A tyrosine stands out at this site on Entamoeba proliferating cell nuclear antigen, its aromatic ring set on a strand just beyond a loop of small serines and threonines. The binder is a nanobody, and both chains are numbered sequentially, not by an antibody scheme. All structures and outcomes here come from computed predictions, not from measurements of binding.

Target: MSKFAFKNLEELKGIVQMIEKTNADYIPFVLDQDSLKIQMINSSTTVYFSVELKEELFHYLTCKERIQFSVPSQFFCNYILKTCQVSSELTVEIKKKKILFTTYKKGSPFTSGIPLTLCKSTIEFQQPKKKGDARITMKTIELIKSVKVVAGMDQPQISFKIHKNGKYEIIGSGNSIYQDSIQYFNEDGVLASVNLKETFNTSALLSFICVSPPLDYITILFYKSGPTYFQYHNALLDIVVVISKMRD

Starting nanobody: QVQLVESGGGLVQAGDSLRLSCAASGLTSSNSVMGWFRQAPGREREFVASITWFGVKLYGTDSVKGRFAISRDNAKNTMYLQMNSLKPEDTAVYYCAASEHPKSMERLDYWGQGTQVTVSS

Structure prediction before any mutation:
Amino acid sequence: MSKFAFKNLEELKGIVQMIEKTNADYIPFVLDQDSLKIQMINSSTTVYFSVELKEELFHYLTCKERIQFSVPSQFFCNYILKTCQVSSELTVEIKKKKILFTTYKKGSPFTSGIPLTLCKSTIEFQQPKKKGDARITMKTIELIKSVKVVAGMDQPQISFKIHKNGKYEIIGSGNSIYQDSIQYFNEDGVLASVNLKETFNTSALLSFICVSPPLDYITILFYKSGPTYFQYHNALLDIVVVISKMRD
Amino acid sequence: QVQLVESGGGLVQAGDSLRLSCAASGLTSSNSVMGWFRQAPGREREFVASITWFGVKLYGTDSVKGRFAISRDNAKNTMYLQMNSLKPEDTAVYYCAASEHPKSMERLDYWGQGTQVTVSS
Repeated sequence: MSKFAFKNLEELKGIVQMIEKTNADYIPFVLDQDSLKIQMINSSTTVYFSVELKEELFHYLTCKERIQFSVPSQFFCNYILKTCQVSSELTVEIKKKKILFTTYKKGSPFTSGIPLTLCKSTIEFQQPKKKGDARITMKTIELIKSVKVVAGMDQPQISFKIHKNGKYEIIGSGNSIYQDSIQYFNEDGVLASVNLKETFNTSALLSFICVSPPLDYITILFYKSGPTYFQYHNALLDIVVVISKMRD
Repeated sequence: QVQLVESGGGLVQAGDSLRLSCAASGLTSSNSVMGWFRQAPGREREFVASITWFGVKLYGTDSVKGRFAISRDNAKNTMYLQMNSLKPEDTAVYYCAASEHPKSMERLDYWGQGTQVTVSS
């Protein structure tokens, strides 16, 4: 019998926003002995993300054997988590044919259940072992601010232009009325073996990177012939977001 | 225009392994998805596996999970399906499929001609 109880639901706020942006009807969960994972791809298959909720996020996490199951998005995000925001407690118990969610209102338990649905299809992802052709490490809040500047100018495209000397620029473009916006950076946290310019849909970064609350630092890995990896983690969770670049 | 050419099919015995290849031409999107489907006589076409350009893989039923492995070489624009521990029920025509701008990892726009895989007892 597998069960877990969250210590803190604040870490889920940004994750819920990411899930909602996928437009998926169901959330696939993977429960292991020491973590709970969510791995999803959006409907246009341009963004993949993986969230690992580590054992430290839970009062307890008991898992007899690895199980993959799905939960309706509306039930979890709009019903259960809204109830939990009032109580800040959530216990989940996986039984043979059902999953029970227990929340508390003024100390009194409230239990809701759904049928247990095991995942038939499985997503697999293997992160490249190479550290990228270019890498930027920066404060997450600064990246969020930069993306929001681009979005505030109604620029549909956002580009990272990275120079071998370690300087880089964040460029907003594509609006027919406004000139491109350019933000200049000269930071020690940049490694580049080549000059690169990679362009993304601004809305993709808004939806999947600009989650709240932000972690302290984010690492961005760029590949000449691969997608871009946005990685951030702390003691409670690891998040990897993989975003396809826009075509020239 | 996108063209897909399968190879590697044939006749094998139960327990054998077989590797299918699909060479793509005209597939240039970094958002592209490639995949494998199969159809046995008298049965509906079945999703086997698909893979995005950035290496996210989706496998269909549990019967292929753990026995089949999909992979993709973006430099060669070629997709592979490694099929291990083959069973007679794996006998089918295997189709390569792809989309430049897919809306799903399971519904793809372009199709190859298919390659026959026959697994005898």

That tyrosine is the target's Tyr48. Initially, the nanobody's CDR2 lies against it and pairs with the target's backbone at Thr122 and Glu124, while CDR1 and CDR3 touch Thr46 and Thr45. Each candidate is compared with the reference, the best design so far. Substitutions are always in the nanobody.

## Candidate 1: Lys57Phe

Lys57Phe, in CDR2, is predicted to weaken binding. The lysine pairs its backbone with the target's Glu124 and rests against that residue, whereas the variant has no reliable pose. A flexible, positive side chain probably suits an acidic neighbor better than an aromatic ring does.

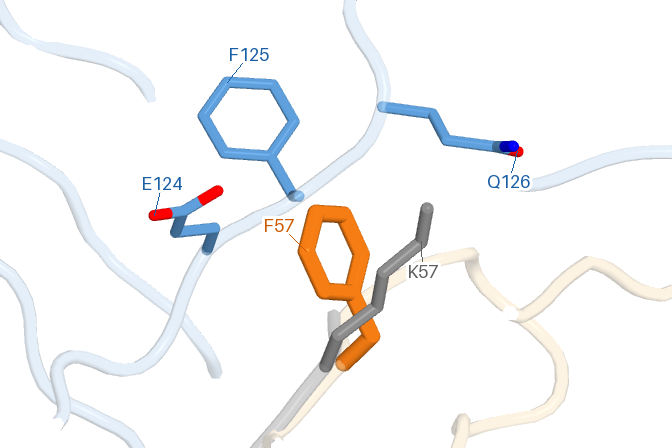
Lys57Phe near Glu124, Phe125 and Gln126, with the old side chain gray, the new one orange and target residues blue. Throughout, dashed lines are the polar contacts of just the one model drawn; a bond that most other predictions lack is treated as absent in the text.

## Candidate 2: Ser104Gly

Ser104Gly, in CDR3, is a predicted gain and becomes the reference. Serine only grazes the target's Ser43 and Thr45, but glycine makes a backbone-to-backbone hydrogen bond with Ser43, perhaps because having no side chain lets the loop approach closely. In CDR1, Asn31's backbone gains a hydrogen bond to the target's Thr45, while Thr28's backbone loses one to Arg247.

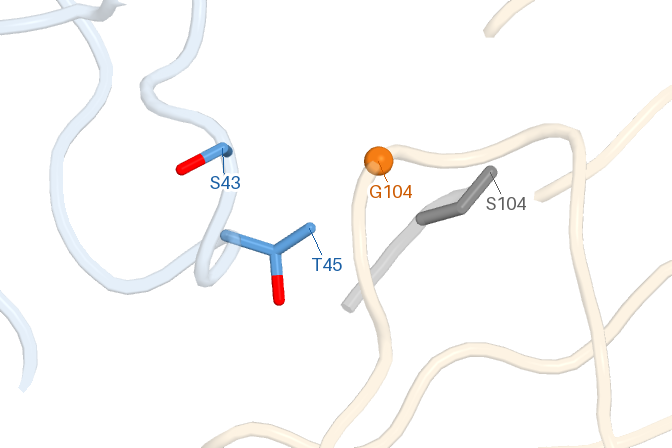
Ser104Gly beside the target's Ser43 and Thr45.

## Candidate 3: Leu58Gly

With Leu58Gly in CDR2, the nanobody is expected to be a much weaker binder. Leucine packs against the target's Ser121 and Ile123, and the glycine variant cannot be placed with confidence. Glycine likely both removes nonpolar cover and loosens this stretch of backbone.

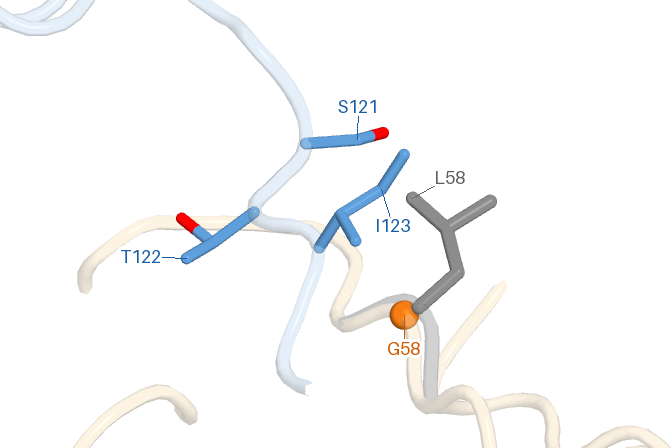
Leu58Gly, overlaid on the earlier pose, with the target's Ser121, Thr122 and Ile123.

## Candidate 4: Tyr59Leu

Tyr59Leu, also in CDR2, is predicted to be neutral, so the reference keeps tyrosine. Both residues pair their backbone with the target's Thr122 and pack against Glu124. The ring and hydroxyl appear dispensable when another sizeable side chain takes their place.

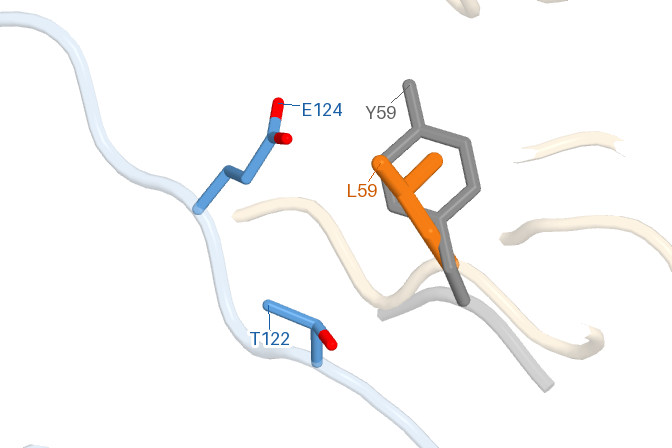
Tyr59Leu beside the target's Thr122 and Glu124.

## Candidate 5: Gly104Phe

Gly104Phe gives a far poorer predicted binder. Where glycine bonds to the backbone of the target's Ser43, phenylalanine leaves the complex without a dependable model. The ring may obstruct CDR3's close approach.

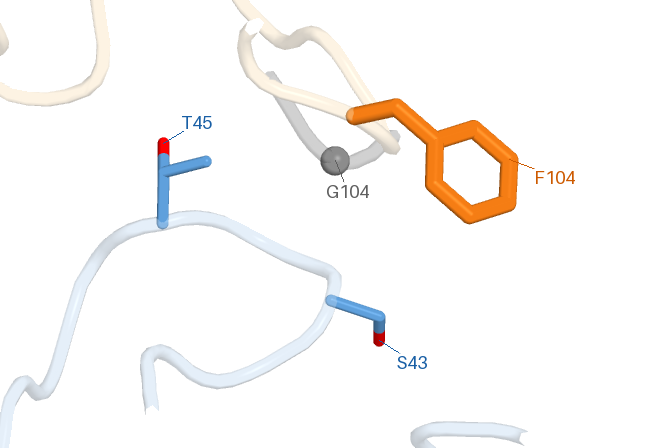
Gly104Phe near the target's Ser43 and Thr45.

## Candidate 6: Asn31Thr

In CDR1, Asn31Thr is predicted to be strongly deleterious. Asparagine lies against the target's Thr46 and bonds through its backbone to Thr45; with threonine, the pose is uncertain. Although also polar, threonine is shorter and branches near the backbone, so it may not reproduce the amide's fit.

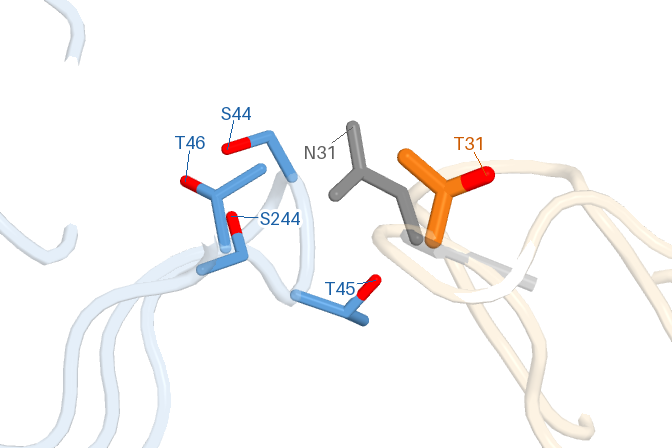
Asn31Thr among the target's Ser44, Thr45, Thr46 and Ser244.

## Candidate 7: Asn31Tyr

Asn31Tyr is a large predicted loss. Again, no trustworthy pose replaces asparagine's contacts with the target's Thr45 and Thr46. Since both a small and a large hydroxyl-bearing residue fare badly, this polar patch seems to favor asparagine's particular shape and bonding pattern.

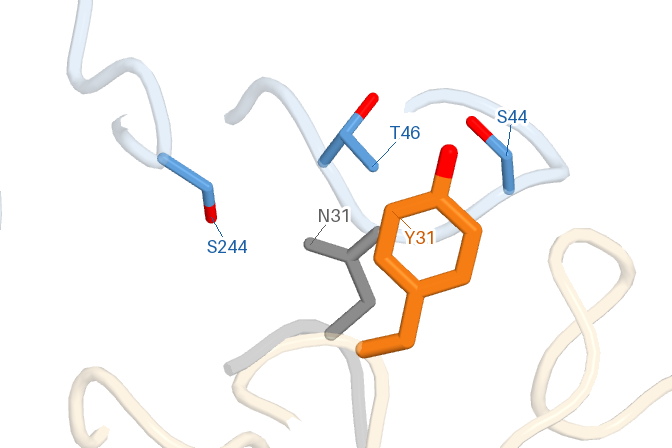
Asn31Tyr, superimposed on the earlier pose, with the target's Ser44, Thr46 and Ser244.

## Candidate 8: Tyr59Gly

Tyr59Gly is predicted to weaken binding sharply. The backbone bond to the target's Thr122 survives, but packing against Glu124 disappears, and a new contact between the nanobody's Phe54 and the target's Thr45 does not compensate. Given that leucine is tolerated, position 59 apparently needs a side chain to cover Glu124 or steady the backbone.

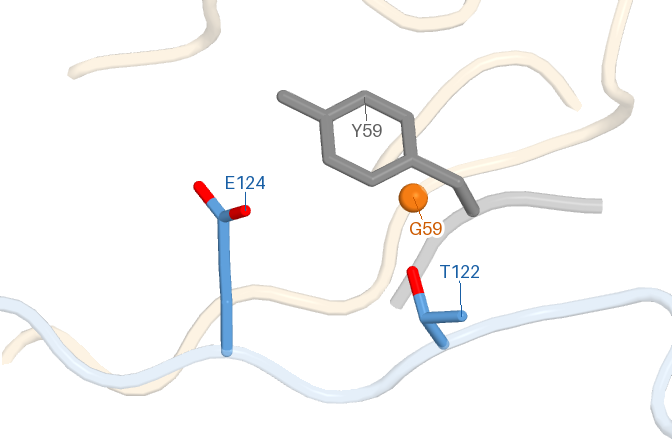
Tyr59Gly with the target's Thr122 and Glu124.

## Candidate 9: Pro102Lys

The CDR3 variant Pro102Lys is expected to be a far weaker binder. Proline sits against the target's Thr45, while lysine yields no convincing pose. Proline's ring offers a compact nonpolar surface and restrains the loop, and a long, charged side chain plausibly sacrifices both.

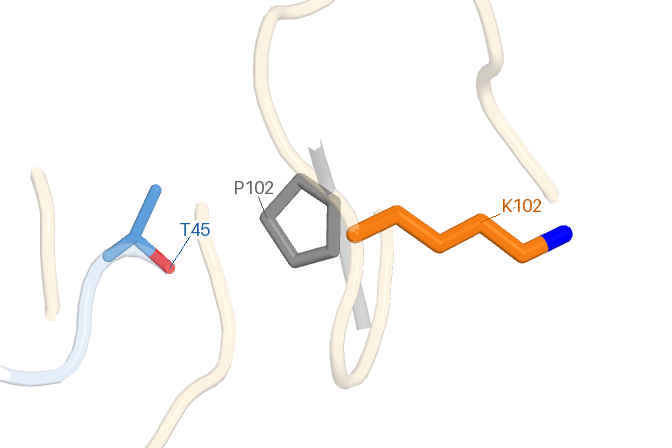
Pro102Lys next to the target's Thr45.

## Candidate 10: Glu106Pro

A large predicted loss follows Glu106Pro in CDR3. The glutamate only brushes the target's Ser121, so lost contact hardly explains why the variant has no credible pose. Proline restricts backbone angles and lacks an amide hydrogen, which could distort the loop.

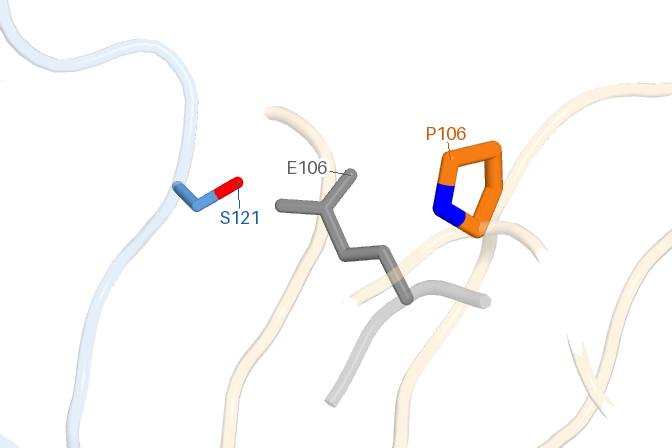
Glu106Pro, laid onto the earlier pose, near the target's Ser121.

## Candidate 11: Gly104Arg

Gly104Arg makes a much poorer predicted binder. Arginine gives up the backbone bond to the target's Ser43 and finds no lasting contact of its own. The nanobody's Pro102 also leaves the target's Thr45, which Phe54 now touches, suggesting that a side chain at 104 displaces the neighboring part of CDR3.

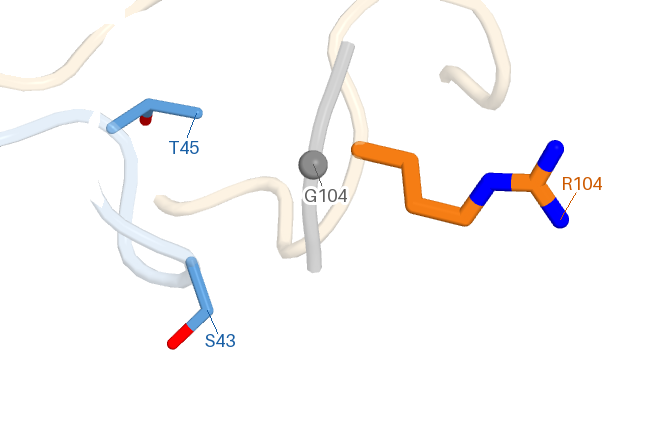
Gly104Arg by the target's Ser43 and Thr45.

## Candidate 12: Phe54Trp

Phe54Trp, in CDR2, is predicted to strengthen binding and joins Ser104Gly in the reference. Phenylalanine packs against the target's Ile41, Thr46, Tyr48, Pro227 and Val242. Tryptophan drops Ile41 and Pro227 in this model, but adds Val47, Phe125 and Ser244, plus a hydrogen bond to Thr45's backbone.

The larger ring probably fills this mostly nonpolar pocket better, and its NH supplies a donor that phenylalanine lacks. The nanobody's framework residue Thr61 also gains a backbone pairing with the target's Lys120.

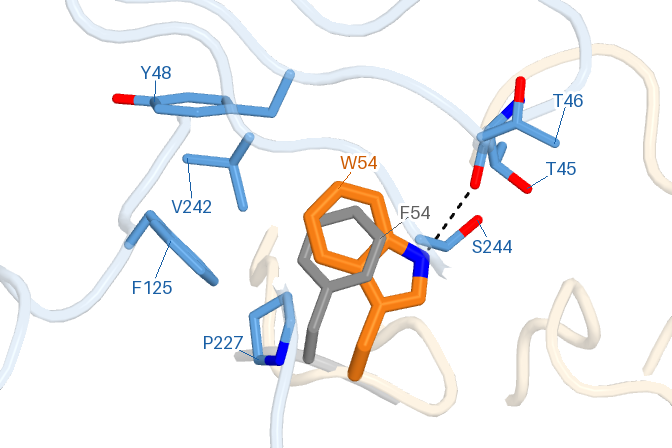
Phe54Trp amid the target's Thr45, Thr46, Tyr48, Phe125, Pro227, Val242 and Ser244.

## Candidate 13: Trp53Ser

Next door in CDR2, Trp53Ser is predicted to be beneficial and is carried forward. Trp53 touches the target's Gly226 and Pro227 in the starting design but has no persistent contact in the reference, and serine has none either. The nanobody's Asn31 switches its hydrogen bond from the target's Ser244 to the backbone of Ser44. Removing idle bulk may let the loops settle, though direct contacts do not explain the result.

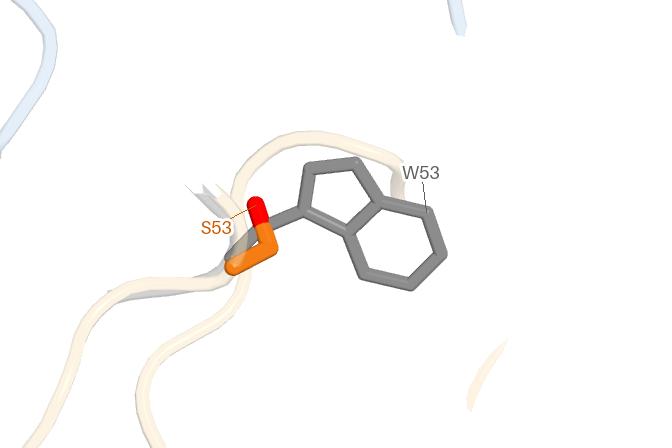
Trp53Ser, with no target residue near enough to be drawn.

## Candidate 14: Gly104Tyr

Gly104Tyr is expected to be a weaker binder. Tyrosine hydrogen-bonds to the target's Asp25, but the backbone bond to Ser43 goes, as does the bond from the nanobody's Asn31 to Ser44. The new bond seems an inadequate trade for lying close to the serine-rich loop.

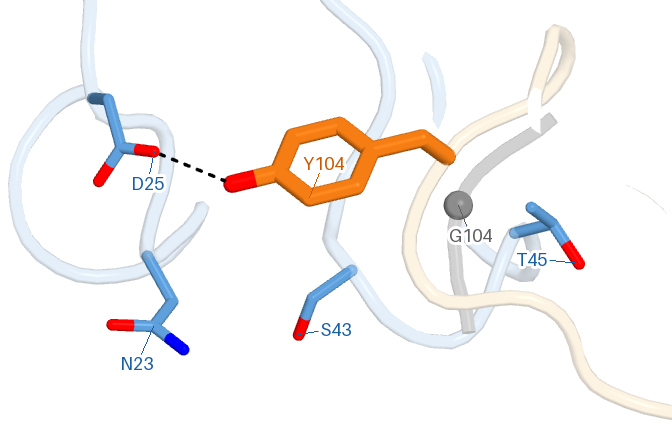
Gly104Tyr with the target's Asn23, Asp25, Ser43 and Thr45.

## Candidate 15: Pro102Glu

Pro102Glu is predicted to be highly deleterious. Glutamate packs against the target's Thr46 instead of Thr45. The nanobody's Met105 loses the target's Ile41, and Asn31 returns from Ser44 to Ser244. With either charge disfavored here, proline's compactness and rigidity are probably what matter.

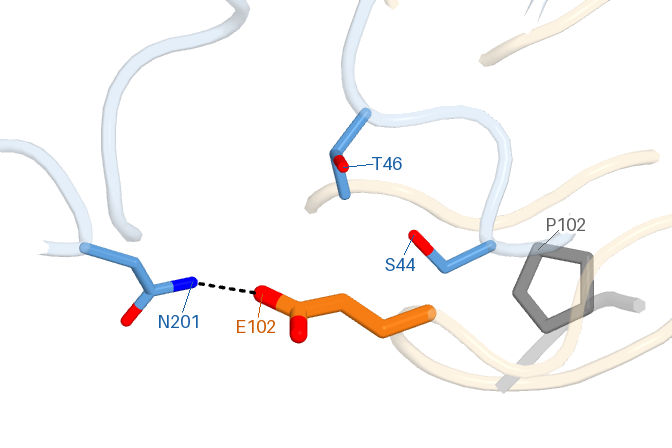
Pro102Glu, with the old binder overlaid on the new pose, near the target's Ser44, Thr46 and Asn201.

## The resulting design

The best design is candidate 13, combining Trp53Ser/Phe54Trp/Ser104Gly. It is a far better predicted binder than the starting nanobody, and its interface is modelled with confidence.

Final nanobody: QVQLVESGGGLVQAGDSLRLSCAASGLTSSNSVMGWFRQAPGREREFVASITSWGVKLYGTDSVKGRFAISRDNAKNTMYLQMNSLKPEDTAVYYCAASEHPKGMERLDYWGQGTQVTVSS

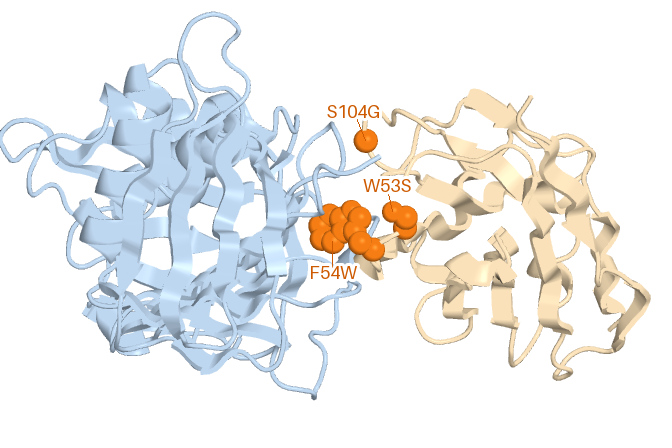
The final complex, with the target pale blue, the binder pale orange and side chains that differ from the start as orange spheres.

## What the target wants

The predictions favor tryptophan at nanobody position 54, filling the pocket around the target's Tyr48, Phe125, Pro227 and Val242 while bonding to Thr45's backbone. Val56 adds nonpolar packing alongside, though it is not varied here. At 53, a small serine is preferred to tryptophan.

Along the target's Lys120 to Glu124, they favor backbone pairing from nanobody positions 57, 59 and 61, supported by side chains: lysine at 57, leucine at 58, and tyrosine or leucine at 59. Against the target's Ser43 to Thr46 loop, they favor a close fit from the nanobody's Asn31, Pro102 and Gly104, with Met105 resting on the target's Ile41.

The choices to avoid, by these predictions, are bulk at 104, charge at 102, proline at 106, threonine or tyrosine at 31, phenylalanine at 57, and glycine at 58 or 59.